Mutations at a nanobody interface with a putative pterin-4-alpha-carbinolamine dehydratase

A glutamine on one helix of the target, a putative bacterial pterin-4-alpha-carbinolamine dehydratase, meets a cluster of aromatic side chains from the starting nanobody. Beside it lies a nonpolar patch of alanines and an isoleucine, while a stretch near the N-terminus offers aspartates and threonines. All structures and binding outcomes here are computer predictions from a model's assessment of the interface, and none is measured.

Target sequence: MAQLDDTDRQTLETVLFPRGWQRDGETLKRTYRFADFVQAFGWMNQVALVAERINHHPEWRNVWNRVEVTLTTHDAGGLTAKDVALAQAMEQLAMPFLADRTA

Starting binder sequence: EVQLVESGGGLVQPGGSLTLSCAASGFTDGILRMAWYRQAPGKKRELVAYIFFFGVTNYMKSVKGRFTISRDNAKNSVYLQMNSLRAEDTAVYYCAAIGHDSSRDYWGQGTLVTVSS

The predicted pose of the binder on its target:
Amino acid sequence: MAQLDDTDRQTLETVLFPRGWQRDGETLKRTYRFADFVQAFGWMNQVALVAERINHHPEWRNVWNRVEVTLTTHDAGGLTAKDVALAQAMEQLAMPFLADRTA
Amino acid sequence: EVQLVESGGGLVQPGGSLTLSCAASGFTDGILRMAWYRQAPGKKRELVAYIFFFGVTNYMKSVKGRFTISRDNAKNSVYLQMNSLRAEDTAVYYCAAIGHDSSRDYWGQGTLVTVSS
């Protein structure tokens, strides 16, 4: 059974939702927009290393500079701490690219 | 078996410092995330700070800039450095952790911090 603890719920409310993540039923979703394809794909490669390390992989699609992300834990039928952890990693890894943009 | 043991609580004057420690054992795949909570008498337990295995941290507003969470993988320990302590920081502090299997939270027994003149 999927469960989020108090730490995960507070992370969603205070960190992830303000940065553009939203909960859609049993999923977490965000779309990232980078300056160009190279930055988007470079970011995806960095995320892939973290995803492999925690054995938890995103559903995502990339069109040019845009990456649409959906996170869920299929085995648990919903969200788990791994979804929150991967979203946090995505945010941390995106900072250098998104900080270059004025908005 | 998984165990979390807090230590480092005590009595300190306002403006003082304390370091809390949480020693973890029994996590076969390591710790995905560690958090410190606190509960003052008559109040709800509240999240103070957390740290993920890859180093991302966060803090509640009232402690940001005064408290620092850190970890030492060699000792399987996580620390909460508390500086510029105030009377409002008085509480029992709990360490909570979840492993990479994400099956459940584990909790320590708590350590009391009293900030008083």
């Amino acid at each position: 059974m999927a469960q989020l603890d108090d730490t995960d719920r507070q992370t969603l409310e205070t960190v992830l939702f303000p940065r553009g993540w939203q909960r859609d039923g049993e999923t977490l979703k965000r779309t990232y927009r980078f300056a160009d394809f190279v930055q988007a794909f470079g970011w995806m490669n960095q995320v892939a290393l973290v995803a492999e390390r925690i054995n938890h992989h995103p559903e995502w699609r990339n069109v040019w500079n845009r990456v649409e992300v959906t996170l869920t834990t299929h085995d648990a039928g919903g969200l788990t701490a791994k979804d929150v952890a991967l979203a946090q990693a995505m945010e941390q890894l995106a900072m250098p690219f998104l900080a270059d943009r004025t908005a | 078996e998984v165990q979390l043991v807090e230590s480092g609580g005590g009595l300190v004057q306002p403006g003082g410092s304390l370091t809390l420690s949480c020693a973890a054992s029994g996590f076969t795949d390591g710790i995905l995330r560690m958090a410190w909570y606190r509960q003052a008498p008559g109040k709800k337990r509240e999240l103070v700070a957390y740290i993920f295995f890859f180093g991302v941290t966060n803090y509640m507003k009232s402690v940001k800039g005064r408290f620092t969470i850190s970890r030492d993988n060699a000792k399987n320990s996580v620390y909460l450095q508390m500086n510029s302590l105030r009377a409002e920081d008085t509480a029992v502090y709990y360490c909570a952790a979840i492993g990479h299997d994400s099956s459940r939270d584990y909790w320590g027994q708590g350590t009391l911090v009293t900030v008083s003149s």

Numbering is sequential along each chain and follows no antibody scheme. Each mutant is built on the best design so far, called the incumbent, and compared with it.

The first mutant has glutamate in place of the binder's Phe53, a CDR2 residue that rests against target Arg53 and Ile54. Owing to this mutation, the complex is predicted to weaken, and the starting design stays. The model finds no reliable pose. Although glutamate could pair with the arginine, the cost of placing a charge beside the nonpolar isoleucine may outweigh that attraction.

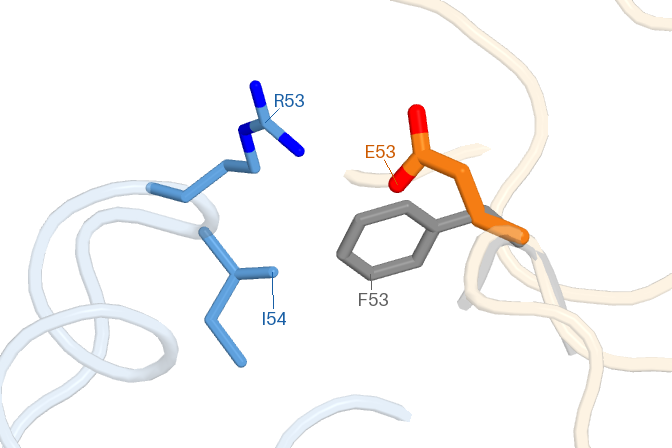
Glutamate (orange) in place of binder Phe53 (gray) is overlaid on the earlier pose, with target Arg53 and Ile54 in blue. Only one of the repeated predictions is pictured each time, with dashes for its possible hydrogen bonds; the text follows the consensus of the predictions, so the two can differ.

Valine is tried in place of Leu32, which reaches from CDR1 to target Ala81, Lys82 and Ala85. Upon this mutation, the complex is expected to form less readily, so leucine is retained. The mutant's placement is uncertain. Alanines project little from a helix, and the shorter valine plausibly fails to reach them.

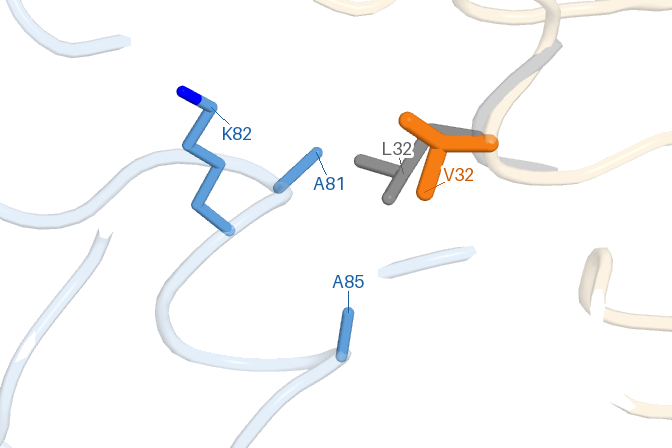
Valine in place of binder Leu32 is overlaid on the earlier pose beside target Ala81, Lys82 and Ala85.

A CDR2 double mutant has arginine in place of Phe54, which touches target Gln88 and Ala89, and tyrosine in place of Val56, which touches target Gln92. Relative to the incumbent, the pair is predicted to be detrimental to binding and is dropped. No dependable pose emerges. A charged arginine may suit the surface around the alanine poorly, but its effect cannot be separated from that of the bulky tyrosine.

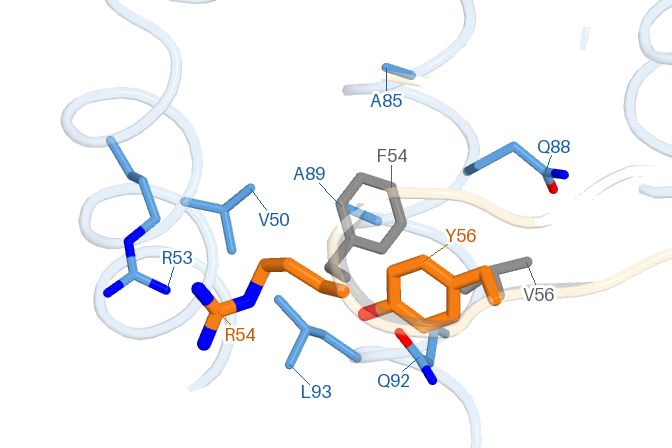
Arginine and tyrosine in place of binder Phe54 and Val56 are overlaid on the earlier pose near target Gln88, Ala89 and Gln92.

The next mutant has glutamine in place of both Arg33 and Ala35 in CDR1. Arg33 forms salt bridges with target Asp5 and Asp8 and lies against Thr7, which Ala35 only grazes. The pair is likely a setback for modelled binding, and the incumbent stands. The binder cannot be positioned with confidence. Loss of the charge that complements the aspartates is a reasonable explanation, although crowding at position 35 could also contribute.

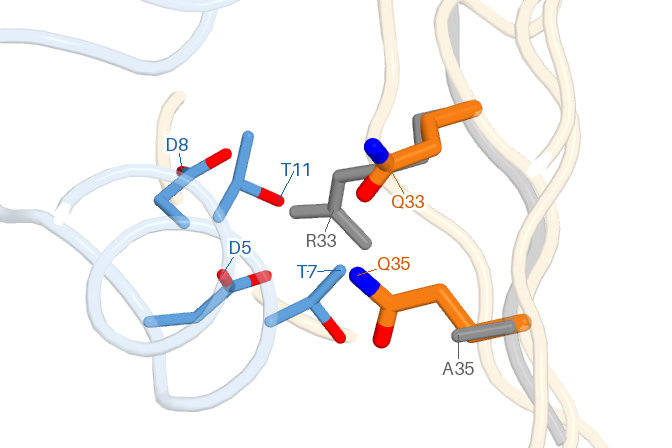
Glutamines in place of binder Arg33 and Ala35 are overlaid on the earlier pose near target Asp5, Thr7 and Asp8.

Glutamine is also tried in place of Tyr50, a CDR2 residue that leans on target Thr7 and hydrogen bonds to Thr11 and Gln88. The mutation is a predicted loss for binding and is not kept. Its contacts cannot be assigned reliably. Glutamine can form hydrogen bonds, but probably lacks the reach and rigid ring with which tyrosine links these separate parts of the target.

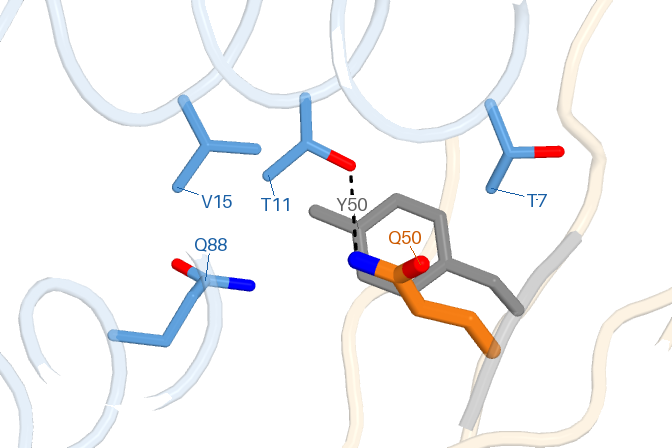
Glutamine in place of binder Tyr50 is shown with target Thr7, Thr11 and Gln88.

Another mutant has histidine in place of Phe52, whose ring in CDR2 covers target Ala85 and Gln88. Our calculations indicate that the mutation favors complex formation, and this mutant becomes the incumbent. His52 still touches Ala85 and now hydrogen bonds to Gln88. Elsewhere, binder Val56 gains contact with target Gln88, while binder Tyr37 loses its packing against target Asp6. A ring with a polar edge appears to suit this boundary between a methyl group and an amide.

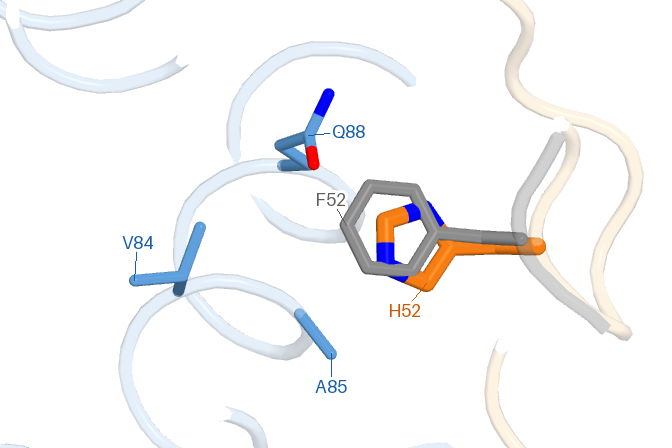
Histidine in place of binder Phe52 is shown with target Val84, Ala85 and Gln88.

On this background, histidine in place of Phe53 is combined with tyrosine in place of Val56. The phenylalanine touches target Arg53 and Ile54, and the valine touches target Gln88 and Gln92. Owing to these mutations, the modelled complex weakens, and neither is kept. Tyr56 has the same partners as valine, but His53 makes no persistent contact, and binder Tyr50 no longer packs against target Gln88. The pair seems to give up contacts without finding new ones.

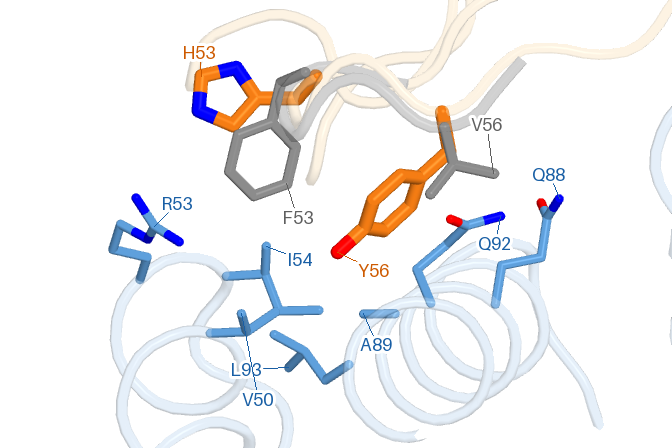
Histidine and tyrosine in place of binder Phe53 and Val56 are shown with target Arg53, Ile54, Gln88 and Gln92.

Valine in place of Phe53 is next paired with isoleucine in place of Phe54. In the incumbent, the first ring meets target Arg53 and Ile54, and the second meets Ala85 and Ala89. Upon these mutations, the complex is predicted to form less readily, so both rings remain. Val53 makes a backbone hydrogen bond to target Arg53, while the new isoleucine touches target Val50 and Ala89 but misses Ala85. Reduced coverage of the nonpolar patch may be responsible, though neither mutation is tested alone.

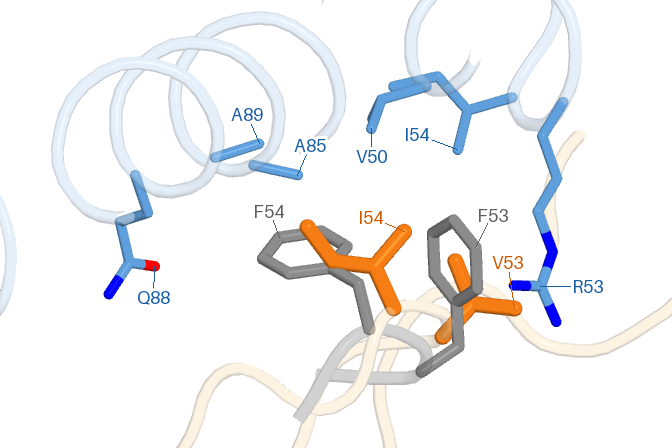
Valine and isoleucine in place of binder Phe53 and Phe54 are shown with target Val50, Arg53, Ile54, Ala85 and Ala89.

A single mutant has tryptophan in place of Phe54, over target Ala85 and Ala89. Compared with the incumbent, it is expected to be detrimental to binding and is set aside. Trp54 keeps both alanines and reaches target Val50, but binder Val56 loses contact with target Gln88. The larger ring may gain its extra surface at the expense of its neighbor's fit.

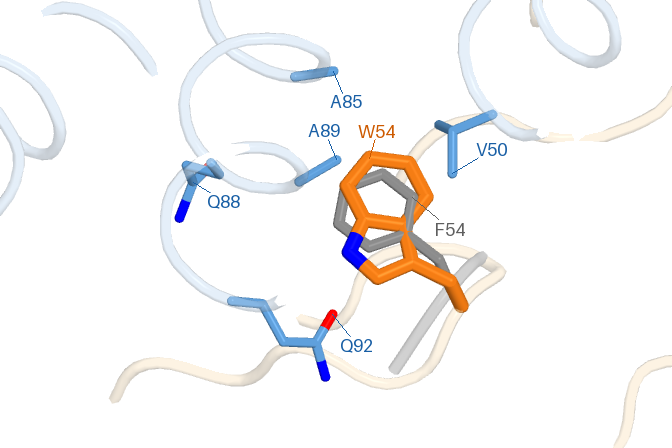
Tryptophan in place of binder Phe54 is shown with target Val50, Ala85, Gln88 and Ala89.

In CDR3, tryptophan is tried in place of Ile98, which only brushes target Ala81. The mutation is likely a major setback for computed binding, and isoleucine stays. The model settles on no trustworthy arrangement. A light contact need not imply spare room, and the indole may be too large to fit here.

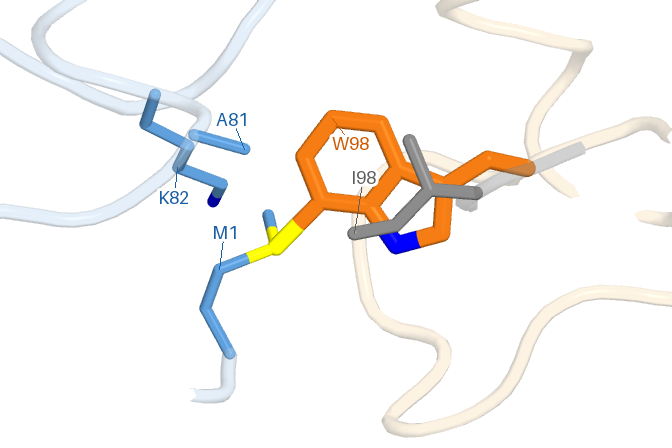
Tryptophan in place of binder Ile98 is shown with target Met1, Ala81 and Lys82.

Another CDR3 mutant has threonine in place of His100, which touches target Ile54 and makes a backbone hydrogen bond to Lys82. The mutation is predicted to be roughly binding-neutral, and the incumbent keeps histidine. Thr100 preserves both interactions, and binder Phe54 gains contact with target Val50. The tolerance probably arises because a backbone bond needs no particular side chain and threonine can still reach the isoleucine.

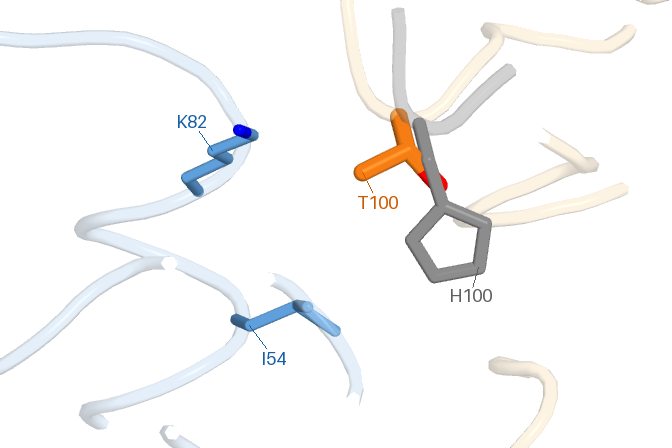
Threonine in place of binder His100 is shown with target Ile54 and Lys82.

The next mutant has tyrosine in place of both His52 and Asn58 in CDR2. The histidine touches target Ala85 and hydrogen bonds to Gln88, while the asparagine scarcely reaches target Val15. Our calculations indicate that the pair strongly favors complex formation, and both tyrosines are carried forward. Tyr52 lies against target Ala85 and Gln88, and Tyr58 hydrogen bonds to target Gln10 while resting on Val15. Binder Tyr50 loses its packing against Gln88. The longer reach at position 58 plausibly extends the interface, but the gain cannot be assigned to either tyrosine alone.

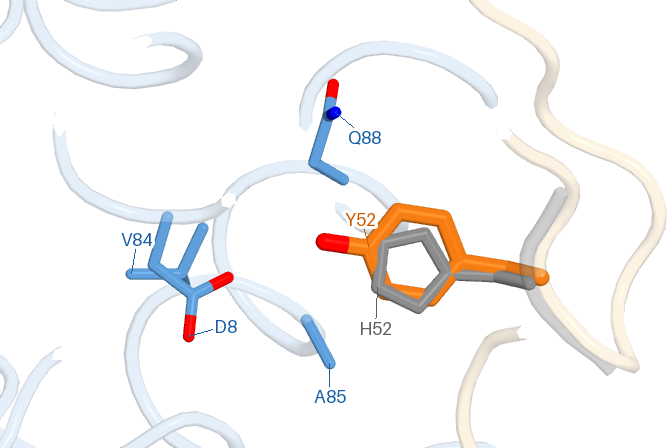
Tyrosine in place of binder His52 is shown with target Asp8, Val84, Ala85 and Gln88.

Valine in place of Tyr52 is then combined with threonine in place of Phe54. The tyrosine covers target Ala85 and Gln88, and the phenylalanine now spans target Val50, Ala85 and Ala89. Owing to these mutations, the complex is predicted to weaken greatly, and the incumbent stands. Val52 only skims Ala85 and Gln88, and Thr54 hardly meets Val50. These short, branched side chains apparently cannot fill the space that the rings occupy.

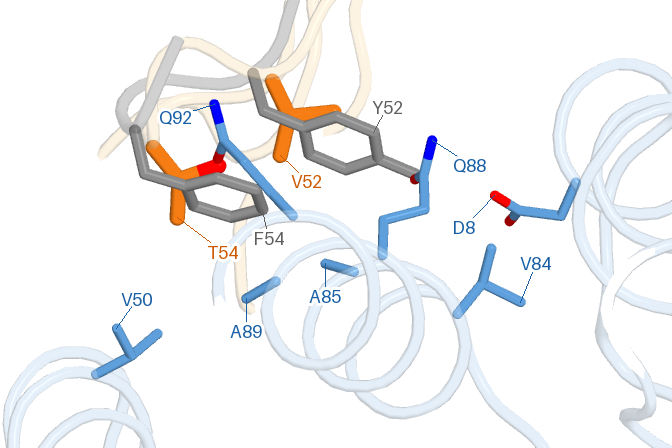
Valine and threonine in place of binder Tyr52 and Phe54 are shown with target Val50, Ala85, Gln88 and Ala89.

Another mutant has tryptophan in place of Tyr52, over target Ala85 and Gln88, and asparagine in place of Asp105, a CDR3 residue lying against the like-charged target Asp5. Upon these mutations, the complex is expected to form far less readily, and both are discarded. Trp52 touches target Val84, Ala85 and Gln88 and hydrogen bonds to the glutamine, while Asn105 hydrogen bonds to Asp5. Binder Tyr58 gains packing against target Gln10, but binder Leu47 and Tyr50 lose theirs against Gln10 and Thr11, respectively. The indole may shift the binder, although the contacts do not explain so large a loss.

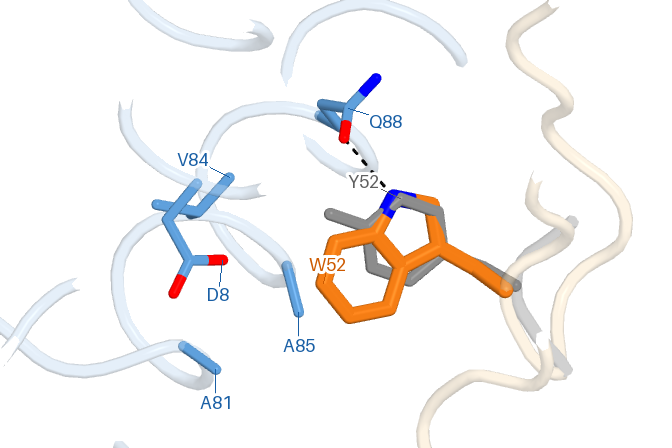
Tryptophan in place of binder Tyr52 is shown with target Val84, Ala85 and Gln88.

Glycine in place of Phe53, which touches target Arg53 and Ile54, is paired with threonine in place of Asp105, next to target Asp5. Relative to the incumbent, the pair is predicted to benefit binding, and both mutations are adopted. Gly53 makes a backbone hydrogen bond to target Arg53, while binder Leu32 and Phe54 take over contact with target Ile54. Thr105 hydrogen bonds to Asp5. Relief of charge repulsion, closer packing once the ring is gone, or both could account for the gain.

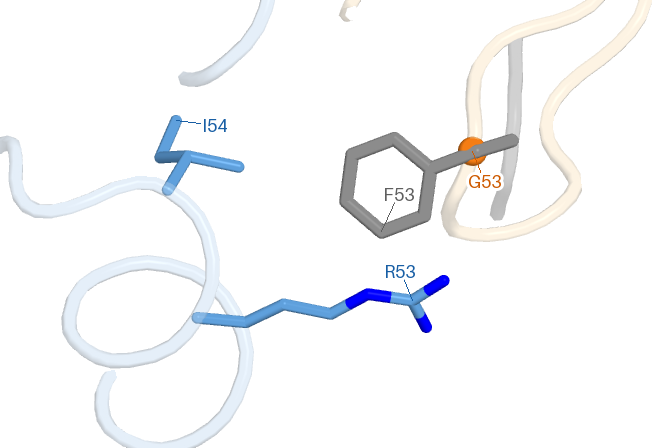
Glycine in place of binder Phe53 is shown with target Arg53 and Ile54.

Serine is tried in place of Tyr52, which still rests on target Ala85 and Gln88. The mutation is likely a severe setback for predicted binding, and tyrosine is retained. No well-defined pose results. Serine keeps a hydroxyl but lacks the ring, which suggests that this position depends on the ring's reach and packing surface.

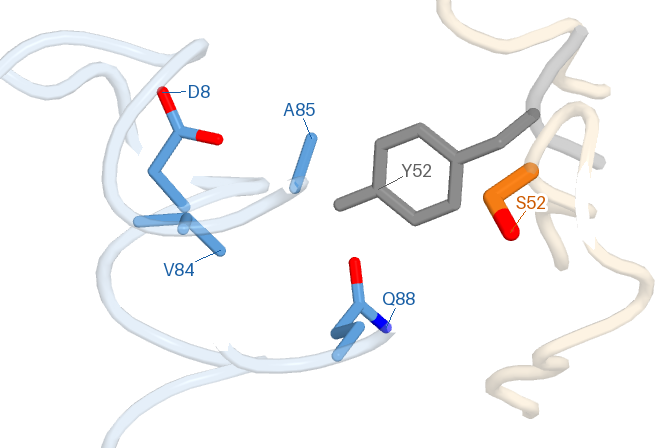
Serine in place of binder Tyr52 is shown with target Asp8, Val84, Ala85 and Gln88.

The best design overall has tyrosine in place of Phe52, glycine in place of Phe53, tyrosine in place of Asn58 and threonine in place of Asp105. It is predicted to bind far better than the starting design, and its interface is modelled with confidence.

Final binder sequence: EVQLVESGGGLVQPGGSLTLSCAASGFTDGILRMAWYRQAPGKKRELVAYIYGFGVTYYMKSVKGRFTISRDNAKNSVYLQMNSLRAEDTAVYYCAAIGHDSSRTYWGQGTLVTVSS

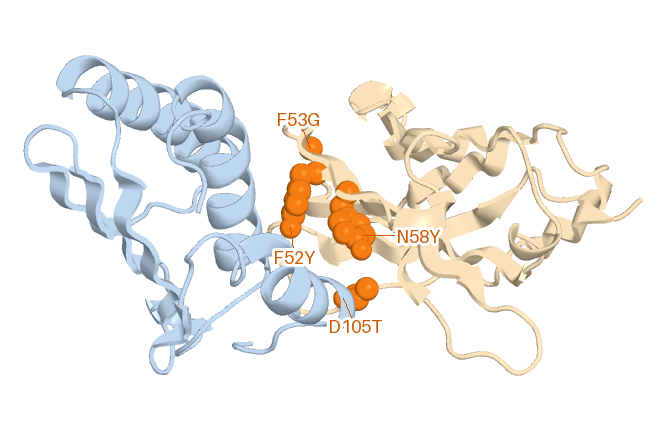
The whole final complex is shown with the target in pale blue, the binder in pale orange and the side chains that differ from the start as orange spheres.

The predictions favor a binder whose CDR2 presents single-ring aromatics to the target's helices. Tyr50 links target Thr11 and Gln88, Tyr52 covers Ala85 and Gln88, Phe54 fills the patch of Val50, Ile54, Ala85 and Ala89, and Tyr58 reaches Gln10 and Val15. In CDR1, they favor the length of leucine at position 32. Evidence from paired mutations also supports glycine at binder position 53, arginine at 33 facing target Asp5 and Asp8, and a neutral hydrogen-bonding threonine at 105. Binder position 100 accepts either histidine or threonine.

The predictions argue against tryptophan at binder positions 54 and 98, and possibly at 52, as well as glutamate at 53 and glutamine at 50. They also disfavor short side chains at 52 and probably at 54, where a single ring appears to match the space available.